Student: The target is the ribosome maturation factor RimP from Corynebacterium: MTTETFLEPGSLEVLRSLVGERLLAYGTDLELDDGVGAFGAWLQLESGWVSLEFVEEVVDFDAADAGFESVESVLTVHPLTWEFPGGDPQELEGTITEIVRVQDRVVAVEKPAETIAWDWWRDSGLRFLLDSGSELLIHCASTIRIEVVMRAGPAGTVEPEPIARGTHQSGEKRRYEHERREAPLR

The starting design is a minibinder: MVYVLKVVLKILKQIRRLQKNKNPDYEDELEKLKKVIEKRKKFYKKRGNKEAAEYMELLLFLLENIDDFDFDELIEIAEERLEEEEEEEERRR

Where does it sit?

Tutor: Its first two helices lie against the target's Phe39. Around that ring, the target offers an acidic strand bearing Glu53 and Glu56, and loops bearing Asp29, Leu30, Trp82 and Arg145. Every structure and outcome here reflects a model's prediction, with nothing measured in a lab.

Student: What does the first trial, K6A/R17A/N23Y/R47K, do?

Tutor: It ranks about level, so the starting design remains the current lead. Ala6 loses the salt bridge to the target's Glu53, Ala17 leaves Ile144, and Lys47 trades its salt bridges for a backbone hydrogen bond. Tyr23 packs on the target's Ile144 and Thr167, perhaps compensating.

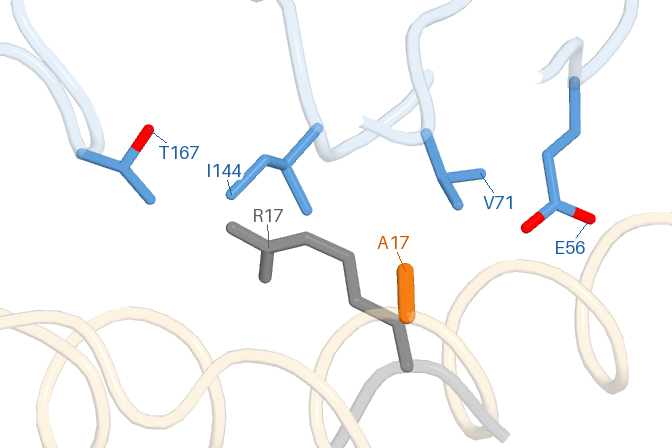
R17A near the target's Val71 and Ile144, with the old side chain gray, the new one orange and target residues blue. Only one of the repeated predictions is pictured each time, with dashes for its possible hydrogen bonds; a bond that most other predictions lack is treated as absent in the text.

Student: And Y3W/N21H?

Tutor: This ranks higher and becomes the current lead. In a binder loop, His21 keeps the contact with the target's Phe68, adds Gly67 and hydrogen-bonds to the Glu69 backbone. Trp3 only grazes the target's Glu83, whereas tyrosine engaged Asp29, Trp82 and Pro85. The contacts point toward His21, but neither edit is tested alone.

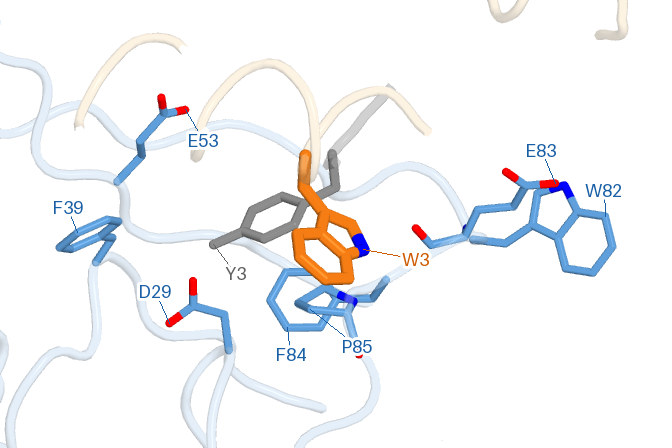
Y3W with the target's Asp29, Trp82, Glu83 and Pro85.

Student: What about K10A/E29D/R40Y/R47F?

Tutor: It ranks far lower, and the model cannot place it reliably. The edits remove the binder's Lys10 and Arg40, which both rest on the target's Phe39 and form salt bridges to Glu53 and Asp29 respectively. The binder's charge pairs at 29 and 47 are disturbed too, so blame is hard to assign.

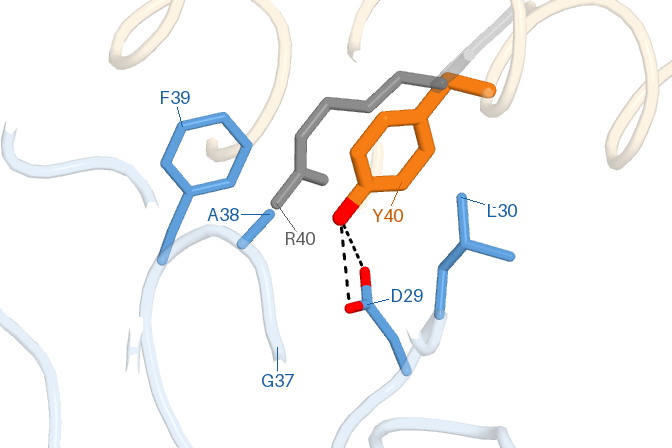
R40Y beside the target's Asp29, Leu30 and Phe39.

Student: How does K10A/H21F/R40L/R47E fare?

Tutor: By the model it is much less likely to bind, with no dependable pose. Alanine cannot supply Lys10's hydrogen bond to the target's Phe54 backbone, and Phe21 and Leu40 also lack polar groups. Glu47 might repel the target's Asp88, formerly arginine's partner.

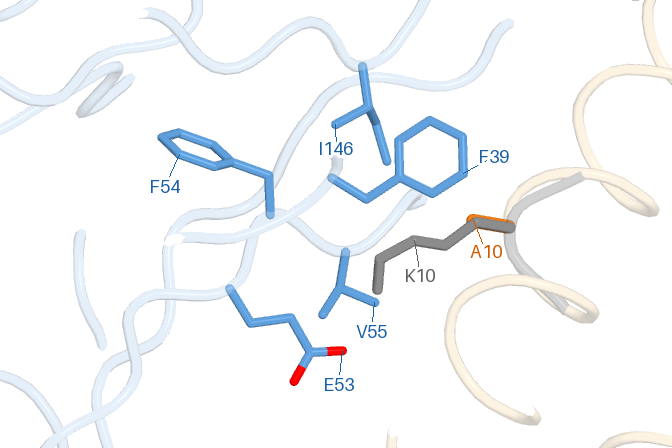
K10A, overlaid on the earlier design's pose, near the target's Phe39, Glu53 and Phe54.

Student: What happens with K13R/K32H?

Tutor: The pair is predicted to strengthen binding and is carried forward. The binder's Lys32 sat close to the target's Arg145, positive against positive. His32, largely neutral, packs there and hydrogen-bonds to Glu147, plausibly relieving repulsion. Arg13 still leans on the target's Glu56, though without lysine's backbone hydrogen bond.

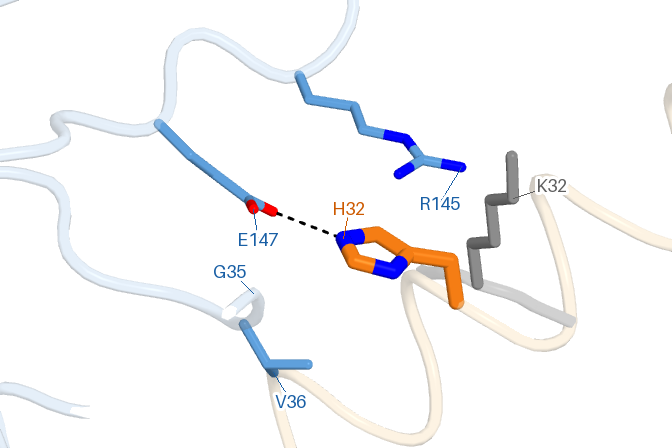
K32H among the target's Val36, Arg145 and Glu147.

Student: And H32R/R40D?

Tutor: It ranks much lower, with its placement uncertain. Both edits could create repulsion: the binder's Arg32 would face the target's Arg145, and Asp40 would face the target's Asp29, where there was a salt bridge.

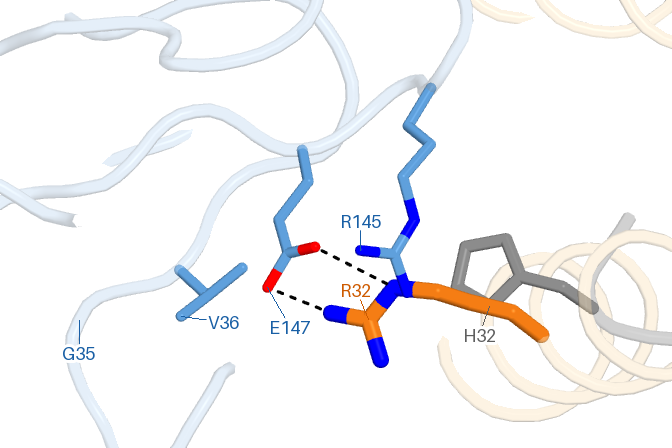
H32R beside the target's Arg145 and Glu147.

Student: What does R16K/K46R change?

Tutor: The ranking holds about steady, and the current lead stays. Binder position 16 has no lasting target contact with either residue, while Arg46 preserves lysine's salt bridge to the target's Glu31.

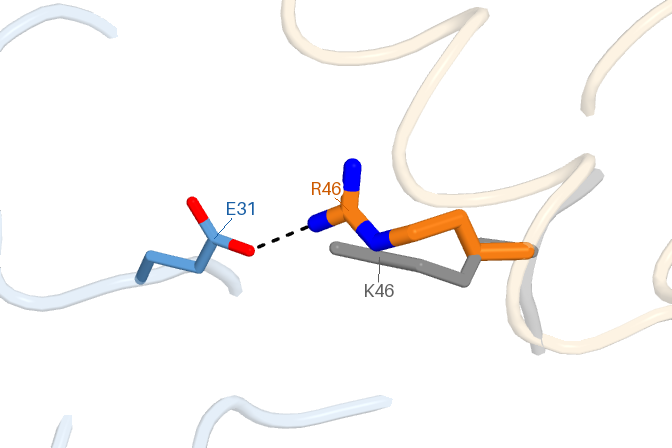
K46R with the target's Glu31.

Student: How about D25S/R40E?

Tutor: This is predicted to weaken binding greatly, and no reliable pose emerges. The binder's Asp25 had no stable contact, so suspicion falls on Glu40. It would put negative charge near the target's Asp29 and forfeit arginine's hydrogen bond to the Gly37 backbone.

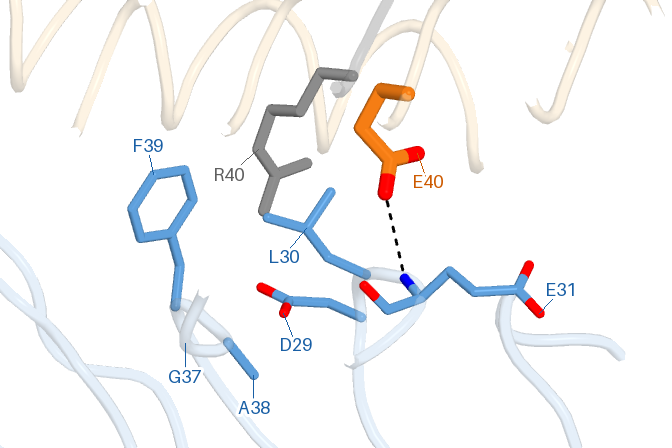
R40E near the target's Asp29, Gly37 and Phe39.

Student: Where does W3Y/Q14R/H32Y/R40H land?

Tutor: It ranks far lower. In the current lead, Trp3 now nestles against the target's Phe39, Gly40 and Glu53, and Tyr3 loses that packing. His40 keeps the target's Leu30 and Phe39 but drops arginine's polar links. Arg14 shifts from the target's Arg145 to Ile144, while Tyr32 retains the bond to Glu147. The losses may add up.

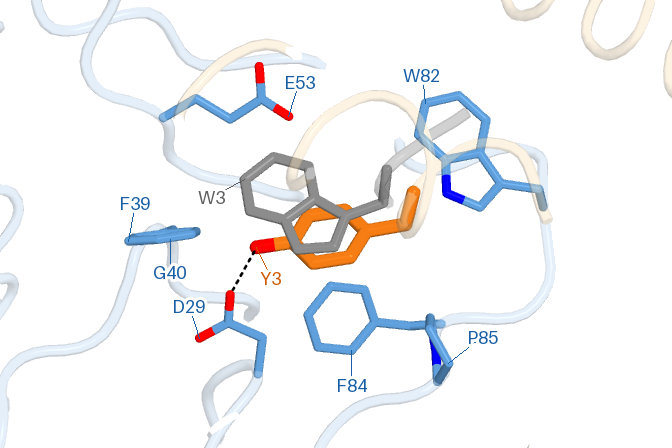
W3Y among the target's Asp29, Phe39, Gly40 and Glu53.

Student: And H21N/H32N/R40M/R47V?

Tutor: The model finds it far less likely to bind and settles on no clear pose. Met40 and Val47 cannot make the arginines' hydrogen bonds to the target's Gly37 and Gly86 backbones. The asparagines may also pack less well than the histidines they replace.

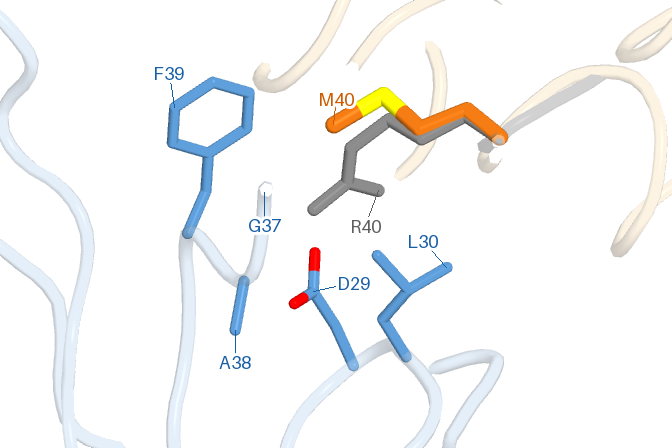
R40M, superposed on the earlier design's pose, by the target's Asp29, Leu30 and Phe39.

Student: What comes of K10N/Q14I/H21R/R40F?

Tutor: It ranks higher and takes over as the current lead. Asn10 gives up the salt bridge to the target's Glu53 but hydrogen-bonds to the backbone of both Phe54 and Glu56. Ile14 moves from the target's Arg145 onto Phe39 and Glu56, and Phe40 packs on Leu30, Ala38 and Phe39. Arg21 merely brushes the target's Glu69. Nonpolar cover around the target's Phe39, together with those backbone bonds, seems to outweigh the lost salt bridges.

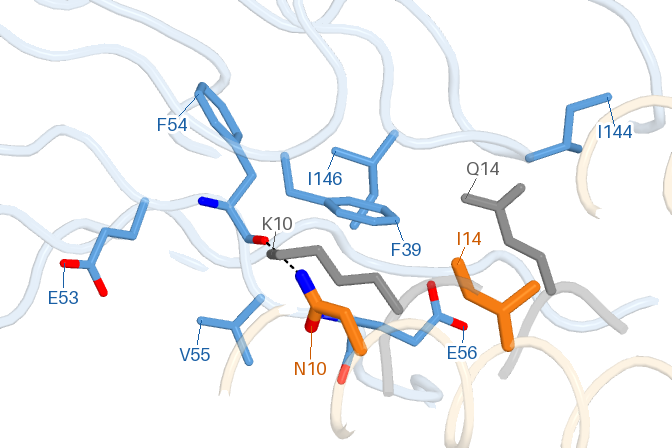
K10N and Q14I near the target's Phe39, Phe54 and Glu56.

Student: What about N10K/I14Q/N23G/F40R?

Tutor: That ranks lower. The binder regains salt bridges to the target's Glu53 and Asp29, but loses Ile14's packing on Phe39 and Asn10's bond to Glu56. Position 23 was hardly in contact and Arg21 remains, which suggests that Asn10, Ile14 and Phe40 help as a group.

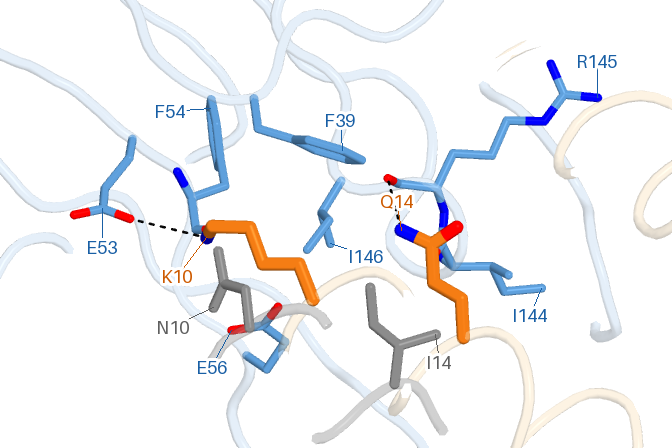
N10K and I14Q with the target's Phe39, Glu53, Glu56 and Arg145.

Student: And R17W/V36W/K39L/E89F?

Tutor: Predicted binding weakens sharply, leaving no trustworthy pose. Trp17 cannot form arginine's salt bridge to the target's Glu56, and Leu39 cannot make lysine's bond to the Leu32 backbone. Tryptophan may also be too bulky where the binder's Val36 meets the target's Leu32 and Phe39.

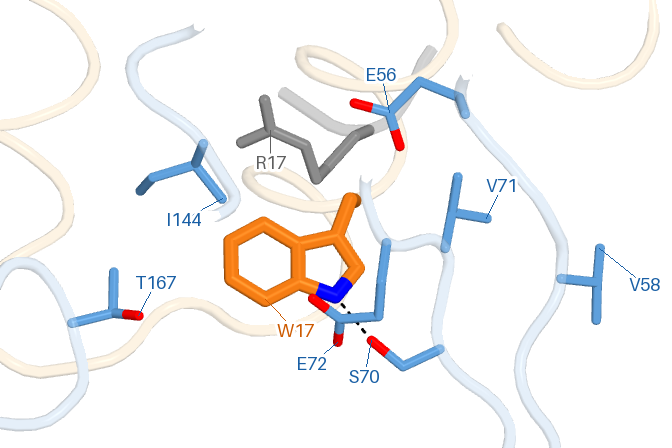
R17W near the target's Glu56, Val71 and Ile144.

Student: How does V7I/R13A do?

Tutor: It ranks far lower. Ala13 loses the salt bridge that Arg13 makes with the target's Glu57 in the current lead. Ile7 still touches the target's Phe39, but the binder's Trp3 comes away from Phe39, Gly40 and Phe84, possibly crowded by its larger neighbor. Either change could matter.

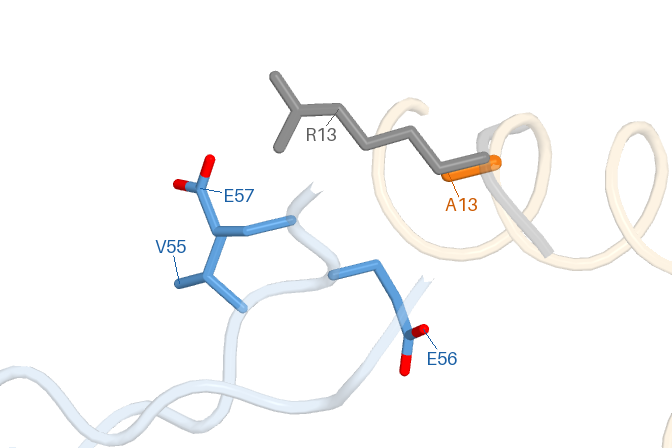
R13A beside the target's Glu56 and Glu57.

Student: What about W3Y/N23T/D25N/R47K?

Tutor: Predicted binding is essentially unchanged, so the current lead stands. Tyr3 keeps the hydrogen bond to the target's Asp29 and touches Trp82, while losing Phe39. Binder positions 23 and 25 slip off the target's Thr167, and Lys47 leaves Gly86. Those contacts appear dispensable, and W3Y alone seems unlikely to explain the earlier drop with that edit.

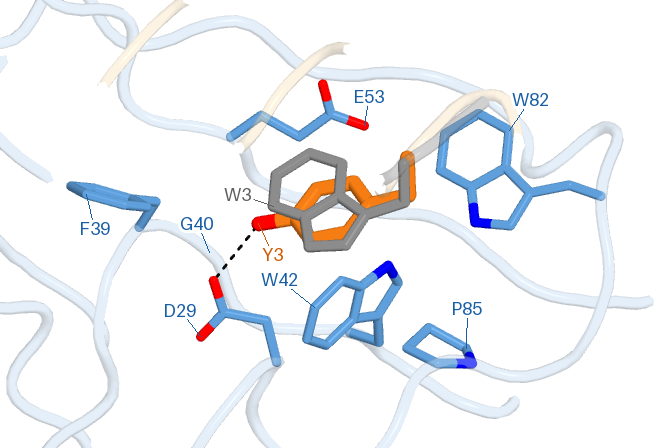
W3Y with the target's Asp29, Phe39, Glu53 and Trp82.

Student: And V2M/N10S/D25L/E29L?

Tutor: It is much less likely to bind, by the model, and its pose is unresolved. Ser10 may be too short to bridge the target's Phe54 and Glu56 backbones, and Leu29 removes the salt bridge to Arg145. The binder's contacts with Trp82 and Thr167 could also suffer.

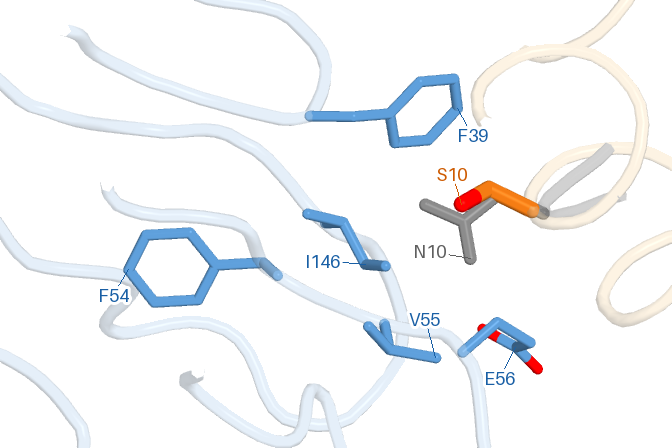
N10S, laid over the earlier design's pose, near the target's Phe54, Val55 and Glu56.

Student: What does R17K/K39Q give?

Tutor: It ranks lower. Lys17 keeps arginine's links to the target's Glu56, Val71 and Ile144. Gln39 loses the hydrogen bond to the target's Leu32 backbone and only skims that loop, making it the likelier cause.

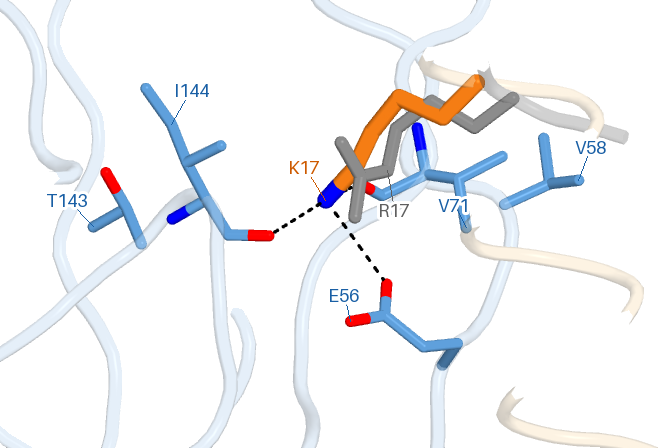
R17K with the target's Glu56, Val71 and Ile144.

Student: And R13N/I14V/F40W/R93N?

Tutor: This ranks much lower. Asn13 loses the salt bridge to the target's Glu57, the smaller Val14 leaves Phe39, and Asn93 scarcely reaches Thr81. Trp40 retains the target's Leu30 and Phe39 and bonds to the Gly37 backbone, so the visible losses lie mostly in the binder's first helix.

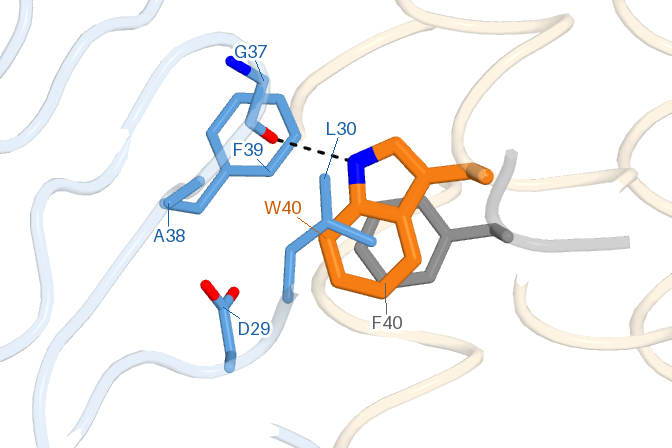
F40W among the target's Asp29, Leu30, Gly37 and Phe39.

Student: Which design is best overall?

Tutor: The current lead, carrying Y3W/K10N/K13R/Q14I/N21R/K32H/R40F, ranks far higher than the start and has a confidently predicted interface.

Its sequence is: MVWVLKVVLNILRIIRRLQKRKNPDYEDELEHLKKVIEKFKKFYKKRGNKEAAEYMELLLFLLENIDDFDFDELIEIAEERLEEEEEEEERRR

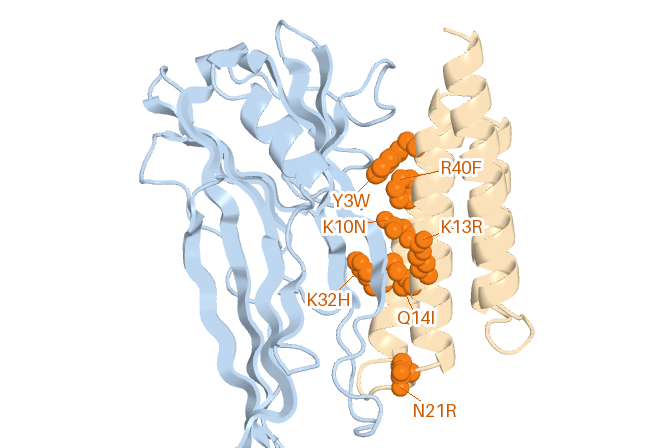
The final complex, target pale blue and binder pale orange, with side chains that differ from the start as orange spheres.

Student: So what does this target want?

Tutor: The predictions favor nonpolar cover for the target's Phe39, from binder Val7, Ile11, Ile14, Val36 and Phe40, with tryptophan or tyrosine at 3. Along the target's acidic strand, they favor Asn10 for backbone hydrogen bonds and arginines at 13 and 17 for salt bridges. Binder Glu29 and a largely neutral His32 suit the target's Arg145, while Lys39 reaches the Leu32 backbone.

They disfavor acids at binder position 40, positive charge at 32, alanine or serine at 10, short side chains at 13 and extra bulk at 7 or 36. Phe40 ranks well alongside Asn10 and Ile14, but variants with other rings there rank far lower, so aromaticity alone is not enough. Since the edits come in groups, each single-position preference remains an inference.